# Designing a minibinder against a Nitrospirota plasmid stabilization protein

The site on this plasmid stabilization protein, from unclassified Nitrospirota, posed a mixed chemical problem. Arginine and lysine side chains lay among hydrophobic residues and exposed loop backbone, so a binder had to accommodate positive charge, cover nonpolar surface and satisfy hydrogen-bonding groups together.

Target sequence (possibly one domain of the protein): MGGLSPYRLTYSQVCRSLIKKLHSKIKPALKNEIERLSATPFLGKPLIEEFEGFHSLPYRRYRIIYRVNNQEKVVEIHFVGHRKDFYEDFRKLLKGGFK

Starting minibinder, 83 residues: MSIKEKIEKRKEEYIKSARKRKEKLEAKGLSKEIIIEAVANMLIELFPDGNLGPMAPHPAEGIGDFDFDEAKELFLEIAREVQ

Structure prediction before any mutation:
Amino acid sequence: MGGLSPYRLTYSQVCRSLIKKLHSKIKPALKNEIERLSATPFLGKPLIEEFEGFHSLPYRRYRIIYRVNNQEKVVEIHFVGHRKDFYEDFRKLLKGGFK
Amino acid sequence: MSIKEKIEKRKEEYIKSARKRKEKLEAKGLSKEIIIEAVANMLIELFPDGNLGPMAPHPAEGIGDFDFDEAKELFLEIAREVQ
């Protein structure tokens, strides 16, 4: 059987801070959605242009931005934002030396 | 207008987008179950925030949450329909 190995999940420091600020009833559900990416990294929509290489996974009004690192078998969780603002907020993060 | 009525009003647009996304995901060899959910996740991105309510109460309060859940279920139905 050609097995899909689970991807390991990593969280950026920014993303961990954003998740910590979430209401206690939202945080576990959002983390559960993120954890599904370990087995199914393509559930999220691929992003384009300046965000090429990232994906966006929706959870209600939130968006989880992540990157799939196939070489390391890692899903890198980079950002969590509101649907309305996440492109602009993530763009600012990238310009501010995200890496 | 209800969430269902808003989605039905643009159903042909959603079906067209769903077929396109389905084809790309089938090329990756994903299972039908995964494709259905990934398509529904993409369709949610086409749905304006205003159709799910403006500033819904804080998510922990619950009211706005069922509207998002209803929209997800309706888009799952559309995603199943194009299989």

All structures were computed, and effects on binding were inferred from those models rather than measured. The binder began with its second helix against the target's Thr40–Lys45 loop and with acidic residues facing target arginines. Each variant was compared with the baseline, the best design up to that point.

## P57A/H58K

P57A/H58K was predicted to be a better binder and became the baseline. Binder His58 had packed against target His23, whereas Lys58 held no steady contact, and position 57 had none before or after. The pose shifted, but the local contacts did not explain the gain.

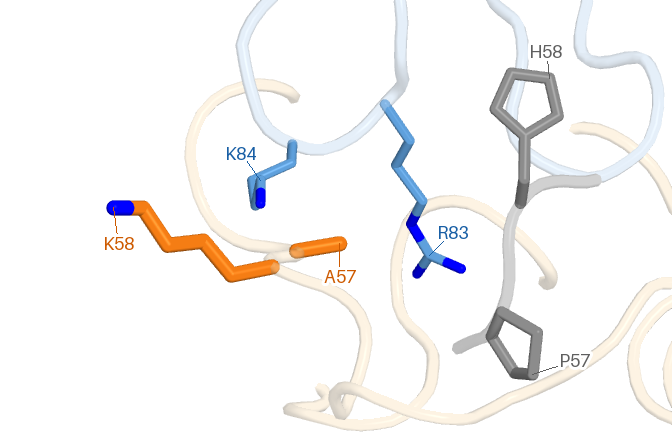
H58K and P57A near target Arg83 and Lys84, with the old binder overlaid on the new pose (old side chains gray, new orange, target residues blue). In every panel, a dashed line is a polar contact in that particular model; the text goes by what most predictions agree on, which may be fewer bonds.

## E37Y/F47Y

Benchmarked against the baseline, E37Y/F47Y ranked far lower for predicted binding. Binder Glu37 had formed a salt bridge with target Arg36 and packed against Leu43, while binder Phe47 hydrogen-bonded through its backbone to target Arg83. The variant could not be placed reliably. Losing the charge at position 37 was one plausible cause.

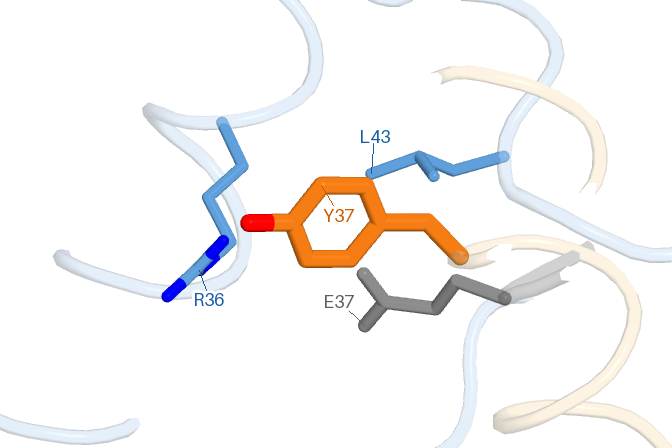
E37Y with target Arg36 and Leu43.

## E45D/D69L

E45D/D69L was predicted to reduce affinity sharply, and no dependable complex emerged. Binder Glu45 had lain against target Lys45 and paired with Arg63; binder Asp69 had paired with target Arg60. Aspartate keeps the charge but shortens the reach, and leucine removes the charge, so both salt bridges may have suffered.

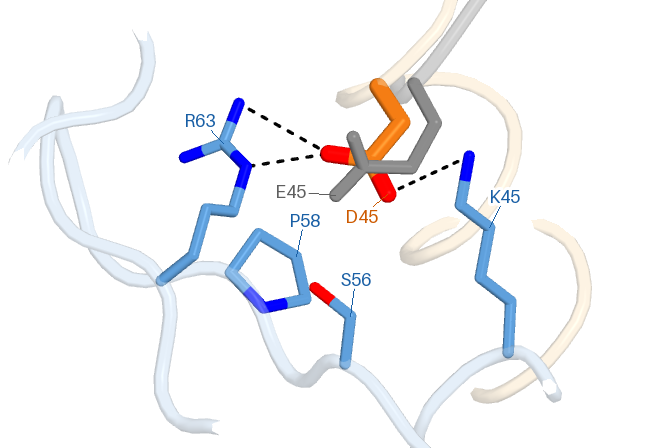
E45D with target Lys45, Ser56, Pro58 and Arg63.

## R21L/D65N

With R21L/D65N, the binder was expected to hold the target far more loosely than the baseline did. Binder Arg21 had rested on target Pro46, and binder Asp65 had formed a salt bridge with target Arg60. Both mutations removed a charge, but the resulting pose was too uncertain to show which mattered.

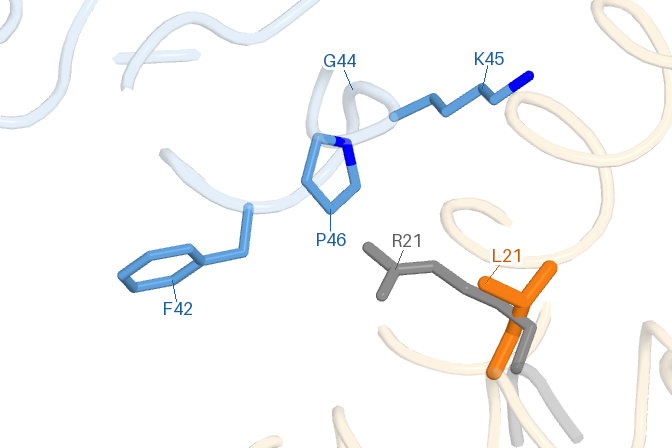
R21L with target Phe42, Gly44, Lys45 and Pro46.

## E37R/N41Q

E37R/N41Q was probably a much worse binder, according to a prediction that settled on no clear pose. Binder Arg37 put a positive charge where glutamate had paired with target Arg36. Binder Asn41 had hydrogen-bonded to the backbone of target Leu43 and packed against Pro58; glutamine's extra methylene may have displaced the amide.

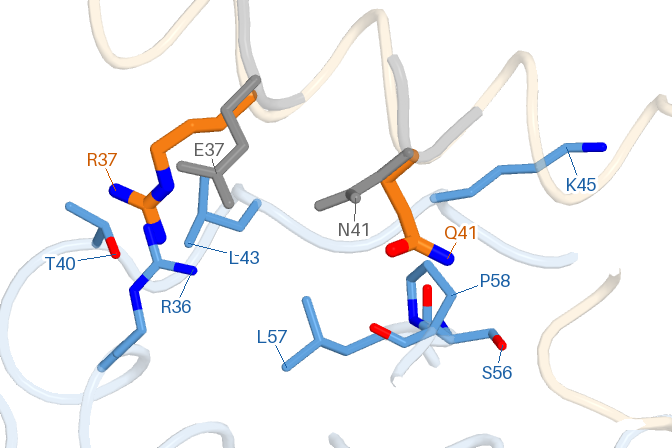
N41Q and E37R overlaid on the earlier pose, with target Arg36, Leu43 and Pro58 among the residues drawn.

## G53D/P59W

Against the baseline, G53D/P59W ranked lower for predicted binding. Binder Gly53 had grazed target Ile48, and binder Pro59 had packed against target Arg83; neither replacement kept a steady contact. In the shifted pose, binder Glu45 gained a hydrogen bond to target Ser56, and binder Phe68 reached target Pro58 and Tyr59. These gains apparently did not offset replacing two residues that often shape loops.

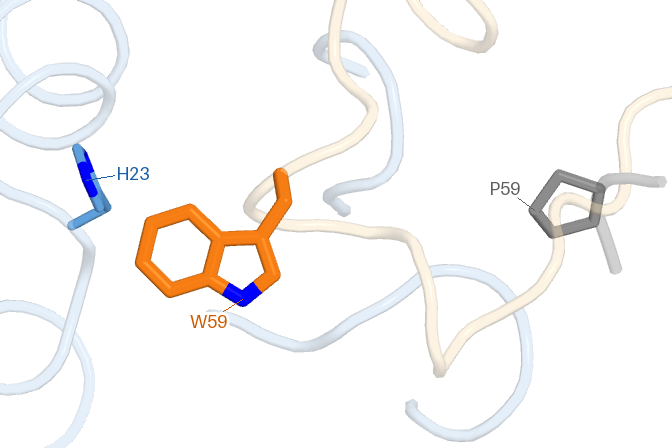
P59W and target His23, with the old binder overlaid on the new pose.

## E37I/N41R

The computed effect of E37I/N41R was a large loss of affinity, without a trustworthy pose. Binder Ile37 could not reproduce the salt bridge to target Arg36. Binder Arg41 brought bulk and positive charge to the spot where asparagine had met the target's Leu43 backbone, which may have compounded the loss.

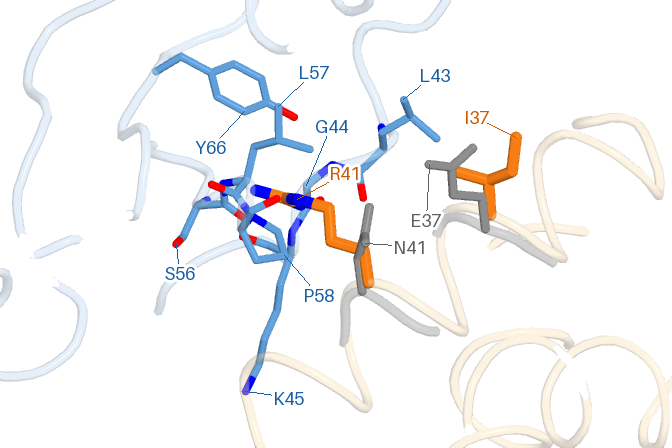
E37I and N41R overlaid on the earlier pose, with target Leu43, Lys45 and Pro58 among the residues drawn.

## P48A/I63V

P48A/I63V gave a binder predicted to be far tighter, and it became the baseline. Binder Pro48, in the second helix, had only brushed target Arg83. Ala48 packed against that arginine and hydrogen-bonded to it through the backbone, while the equivalent bond from binder Phe47 disappeared. Binder position 63 had no steady contact as either residue.

The pose shifted, and binder Glu45 gained a salt bridge to target Lys45, a hydrogen bond to Ser56 and packing against Pro58. Removing proline may have let the helix seat better, although the two mutations were not tested separately.

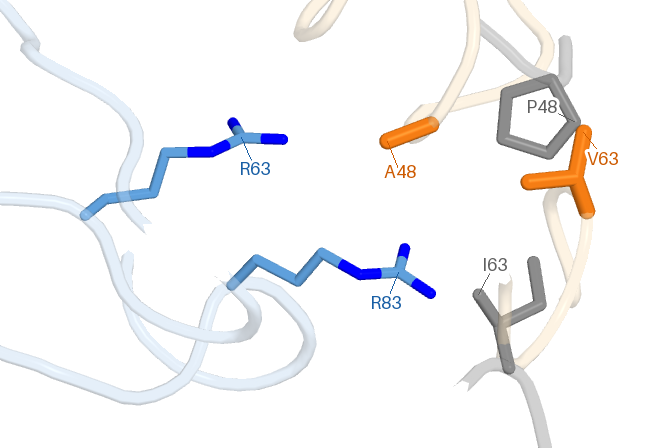
P48A and I63V with target Arg63 and Arg83, the old binder overlaid on the new pose.

## N41K/A57N

N41K/A57N was modelled as a much worse binder, with no convincing placement on the target. Binder Ala57 had made only glancing contact with target Tyr87. Lysine at binder position 41 probably could not match asparagine's compact fit between target Leu43 and Pro58, though the polar Asn57 may also have contributed.

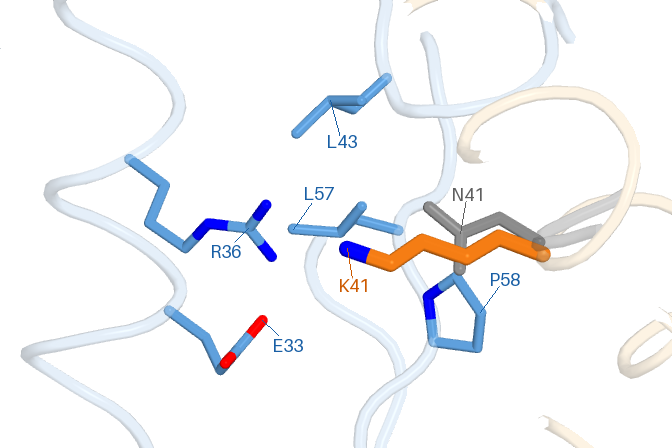
N41K overlaid on the earlier pose, with target Glu33, Arg36, Leu43, Leu57 and Pro58.

## M55F/A56S

M55F/A56S ranked above the baseline for predicted binding and replaced it. In the binder's loop, Met55 had packed against target Ile48; Phe55 instead lay on Pro46 and formed a backbone-to-backbone hydrogen bond with Ile48. Binder Ala56 had lacked a steady partner, whereas Ser56 bonded through its backbone to target Lys45.

Elsewhere in the binder, Pro54 gained a backbone bond to target Lys45, Ala57 packed against target Leu47, and Asp49 paired with target Arg83, while Arg21 left target Pro46. Aromatic rings pack well on proline, and the two mutations together seemed to seat the loop more closely.

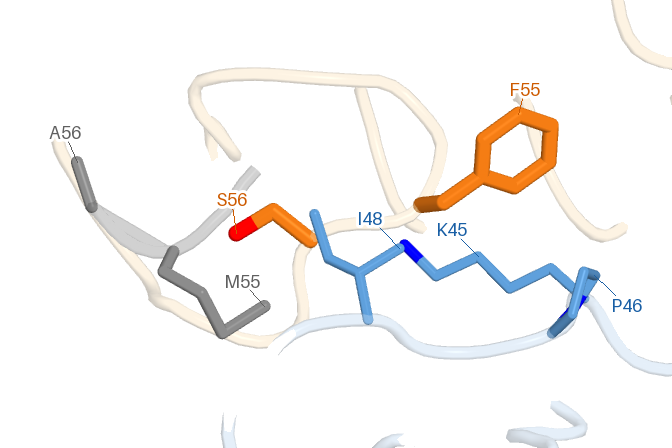
M55F and A56S with target Lys45, Pro46 and Ile48, the old binder overlaid on the new pose.

## S56I/K58W

S56I/K58W was computed to be strongly affinity-reducing. Binder Ile56 lost serine's backbone bond and merely skimmed target Lys45 and Ile48. Binder Trp58 kept the packing on target Tyr87 that lysine had by then acquired, and added Phe51. However, the binder's Pro54 bond to target Lys45 and Asp49 bridge to target Arg83 vanished, suggesting that the bulkier residues unsettled the loop.

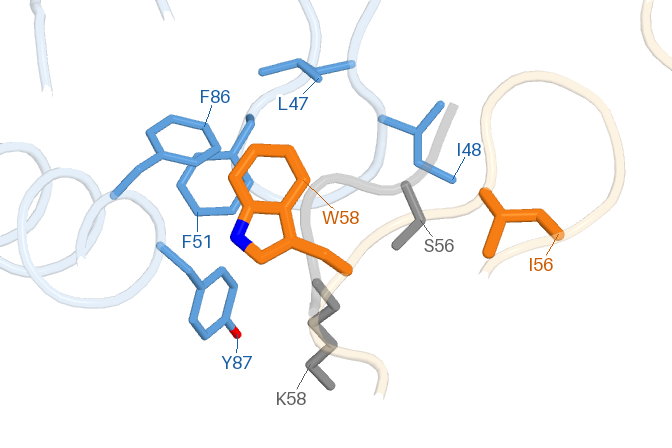
K58W and S56I with target Leu47, Ile48, Phe51, Phe86 and Tyr87.

## L25V/N41D

The L25V/N41D binder was predicted to be far looser than the baseline, and its pose was unresolved. Binder Leu25 had only just reached target Phe42. Binder Asp41 kept asparagine's size but lacked its side-chain hydrogen-bond donor, a likely handicap beside the target's Leu43 backbone.

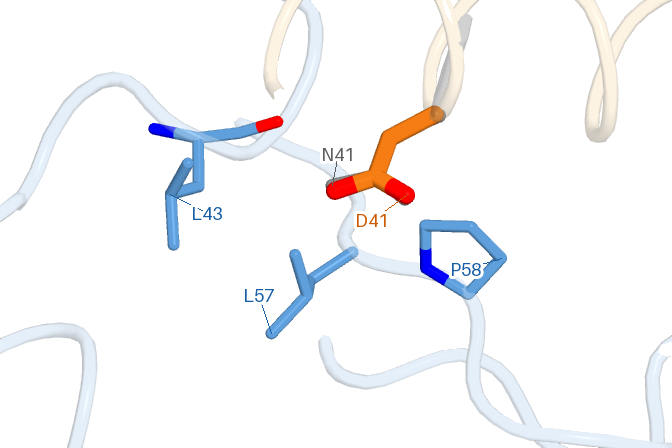
N41D overlaid on the earlier pose, with target Leu43, Leu57 and Pro58.

## I34A/E37R

I34A/E37R was probably a much worse binder, judging from the model. Binder Ile34 had packed against target Thr40, whereas alanine scarcely reached Thr40 or Leu43. Binder Arg37 lost glutamate's salt bridge and packing, and placed a like charge beside target Arg36. Repulsion and poorer packing could both have contributed.

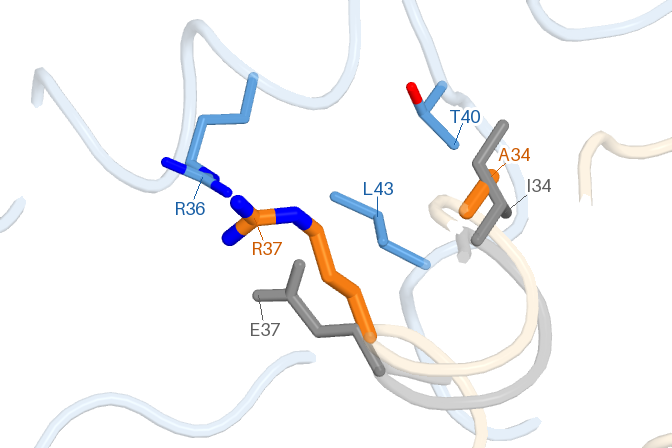
E37R and I34A with target Arg36, Thr40 and Leu43.

## L30A/F68Y

Compared with the baseline, L30A/F68Y ranked far lower for computed binding. Binder Ala30 lost leucine's contact with target Phe42. Binder Tyr68 still packed against target Tyr59 and Arg60 but exchanged packing on Pro58 for a hydrogen bond to its backbone. That bond apparently did not compensate, especially as the binder's Asp49 bridge and its Pro54 and Phe55 backbone bonds were also lost.

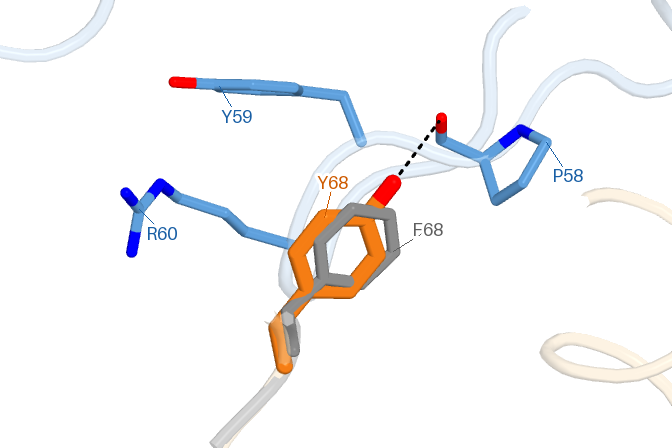
F68Y with target Pro58, Tyr59 and Arg60.

## R21L/D49Y

The prediction for R21L/D49Y was a steep fall in affinity, with no reliable pose. In this baseline, binder Arg21 hydrogen-bonded to the backbone of target Phe42 and Gly44, and binder Asp49 bridged target Arg63 and Arg83. Leucine's side chain cannot donate hydrogen bonds and tyrosine is uncharged, so either mutation could have been responsible.

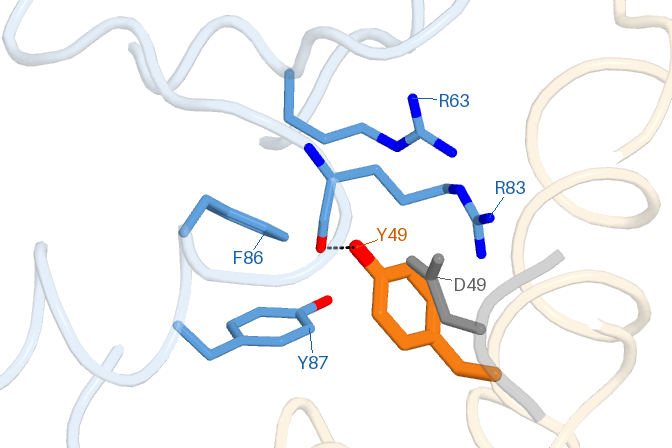
D49Y with target Arg63, Arg83, Phe86 and Tyr87.

## I34F/D49E

I34F/D49E yielded a binder expected to be far looser than the baseline. Binder Phe34 kept isoleucine's contact with target Thr40 and added Ala39. Binder Glu49 abandoned target Arg63 and Arg83, instead pairing with Lys45 and hydrogen-bonding to Tyr87. Binder Glu45 and Pro54 lost their polar links to that lysine. Although binder Asp65 and Phe66 picked up target Arg83, the longer acid may have disrupted the network.

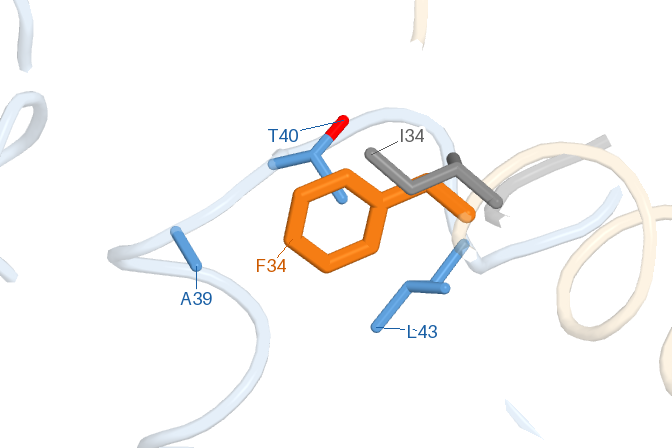
I34F with target Ala39, Thr40 and Leu43.

## What the target wants from a binder

The best design carried P57A/H58K, P48A/I63V and M55F/A56S. Its modelled interface was confident, and its predicted binding was far better than the starting design's.

Final sequence: MSIKEKIEKRKEEYIKSARKRKEKLEAKGLSKEIIIEAVANMLIELFADGNLGPFSAKPAEGVGDFDFDEAKELFLEIAREVQ

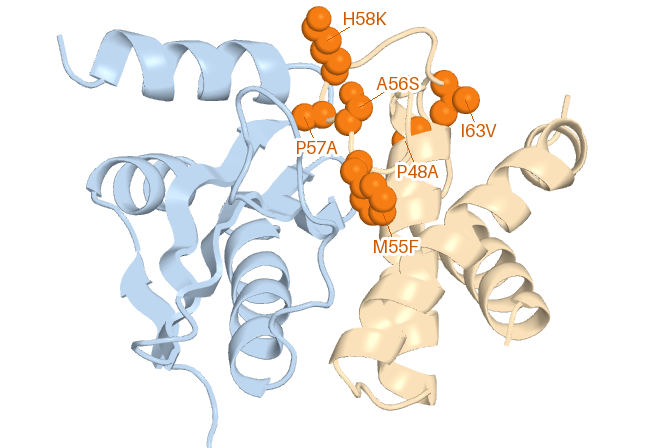
The final complex, target pale blue and binder pale orange, with side chains that differ from the start as orange spheres.

Because mutations came in pairs, individual preferences remained inferences. The predictions favored acids along the binder's second helix: Glu37 facing target Arg36, Glu45 between target Lys45 and Arg63, and the shorter Asp49 between target Arg63 and Arg83. They also favored hydrogen-bond donors toward the target's loop backbone, supplied by binder Arg21 and Asn41. Every variant that replaced Glu37 or Asn41 was predicted to bind far worse.

Around this polar core, the models favored hydrophobic packing from binder Leu30 on target Phe42, Ile34 on Thr40, Phe55 on Pro46 and Phe68 on Pro58–Arg60. Small residues at binder positions 48, 56 and 57 suited a close approach to target Arg83, Lys45 and Leu47, respectively.

The predictions argued against positive charge at binder position 37, changing the length or charge of the core acids, trimming the hydrophobic contacts, and adding bulk at positions 56, 58 and 59. New contacts did not pay when the existing hydrogen bonds and salt bridges were lost with them.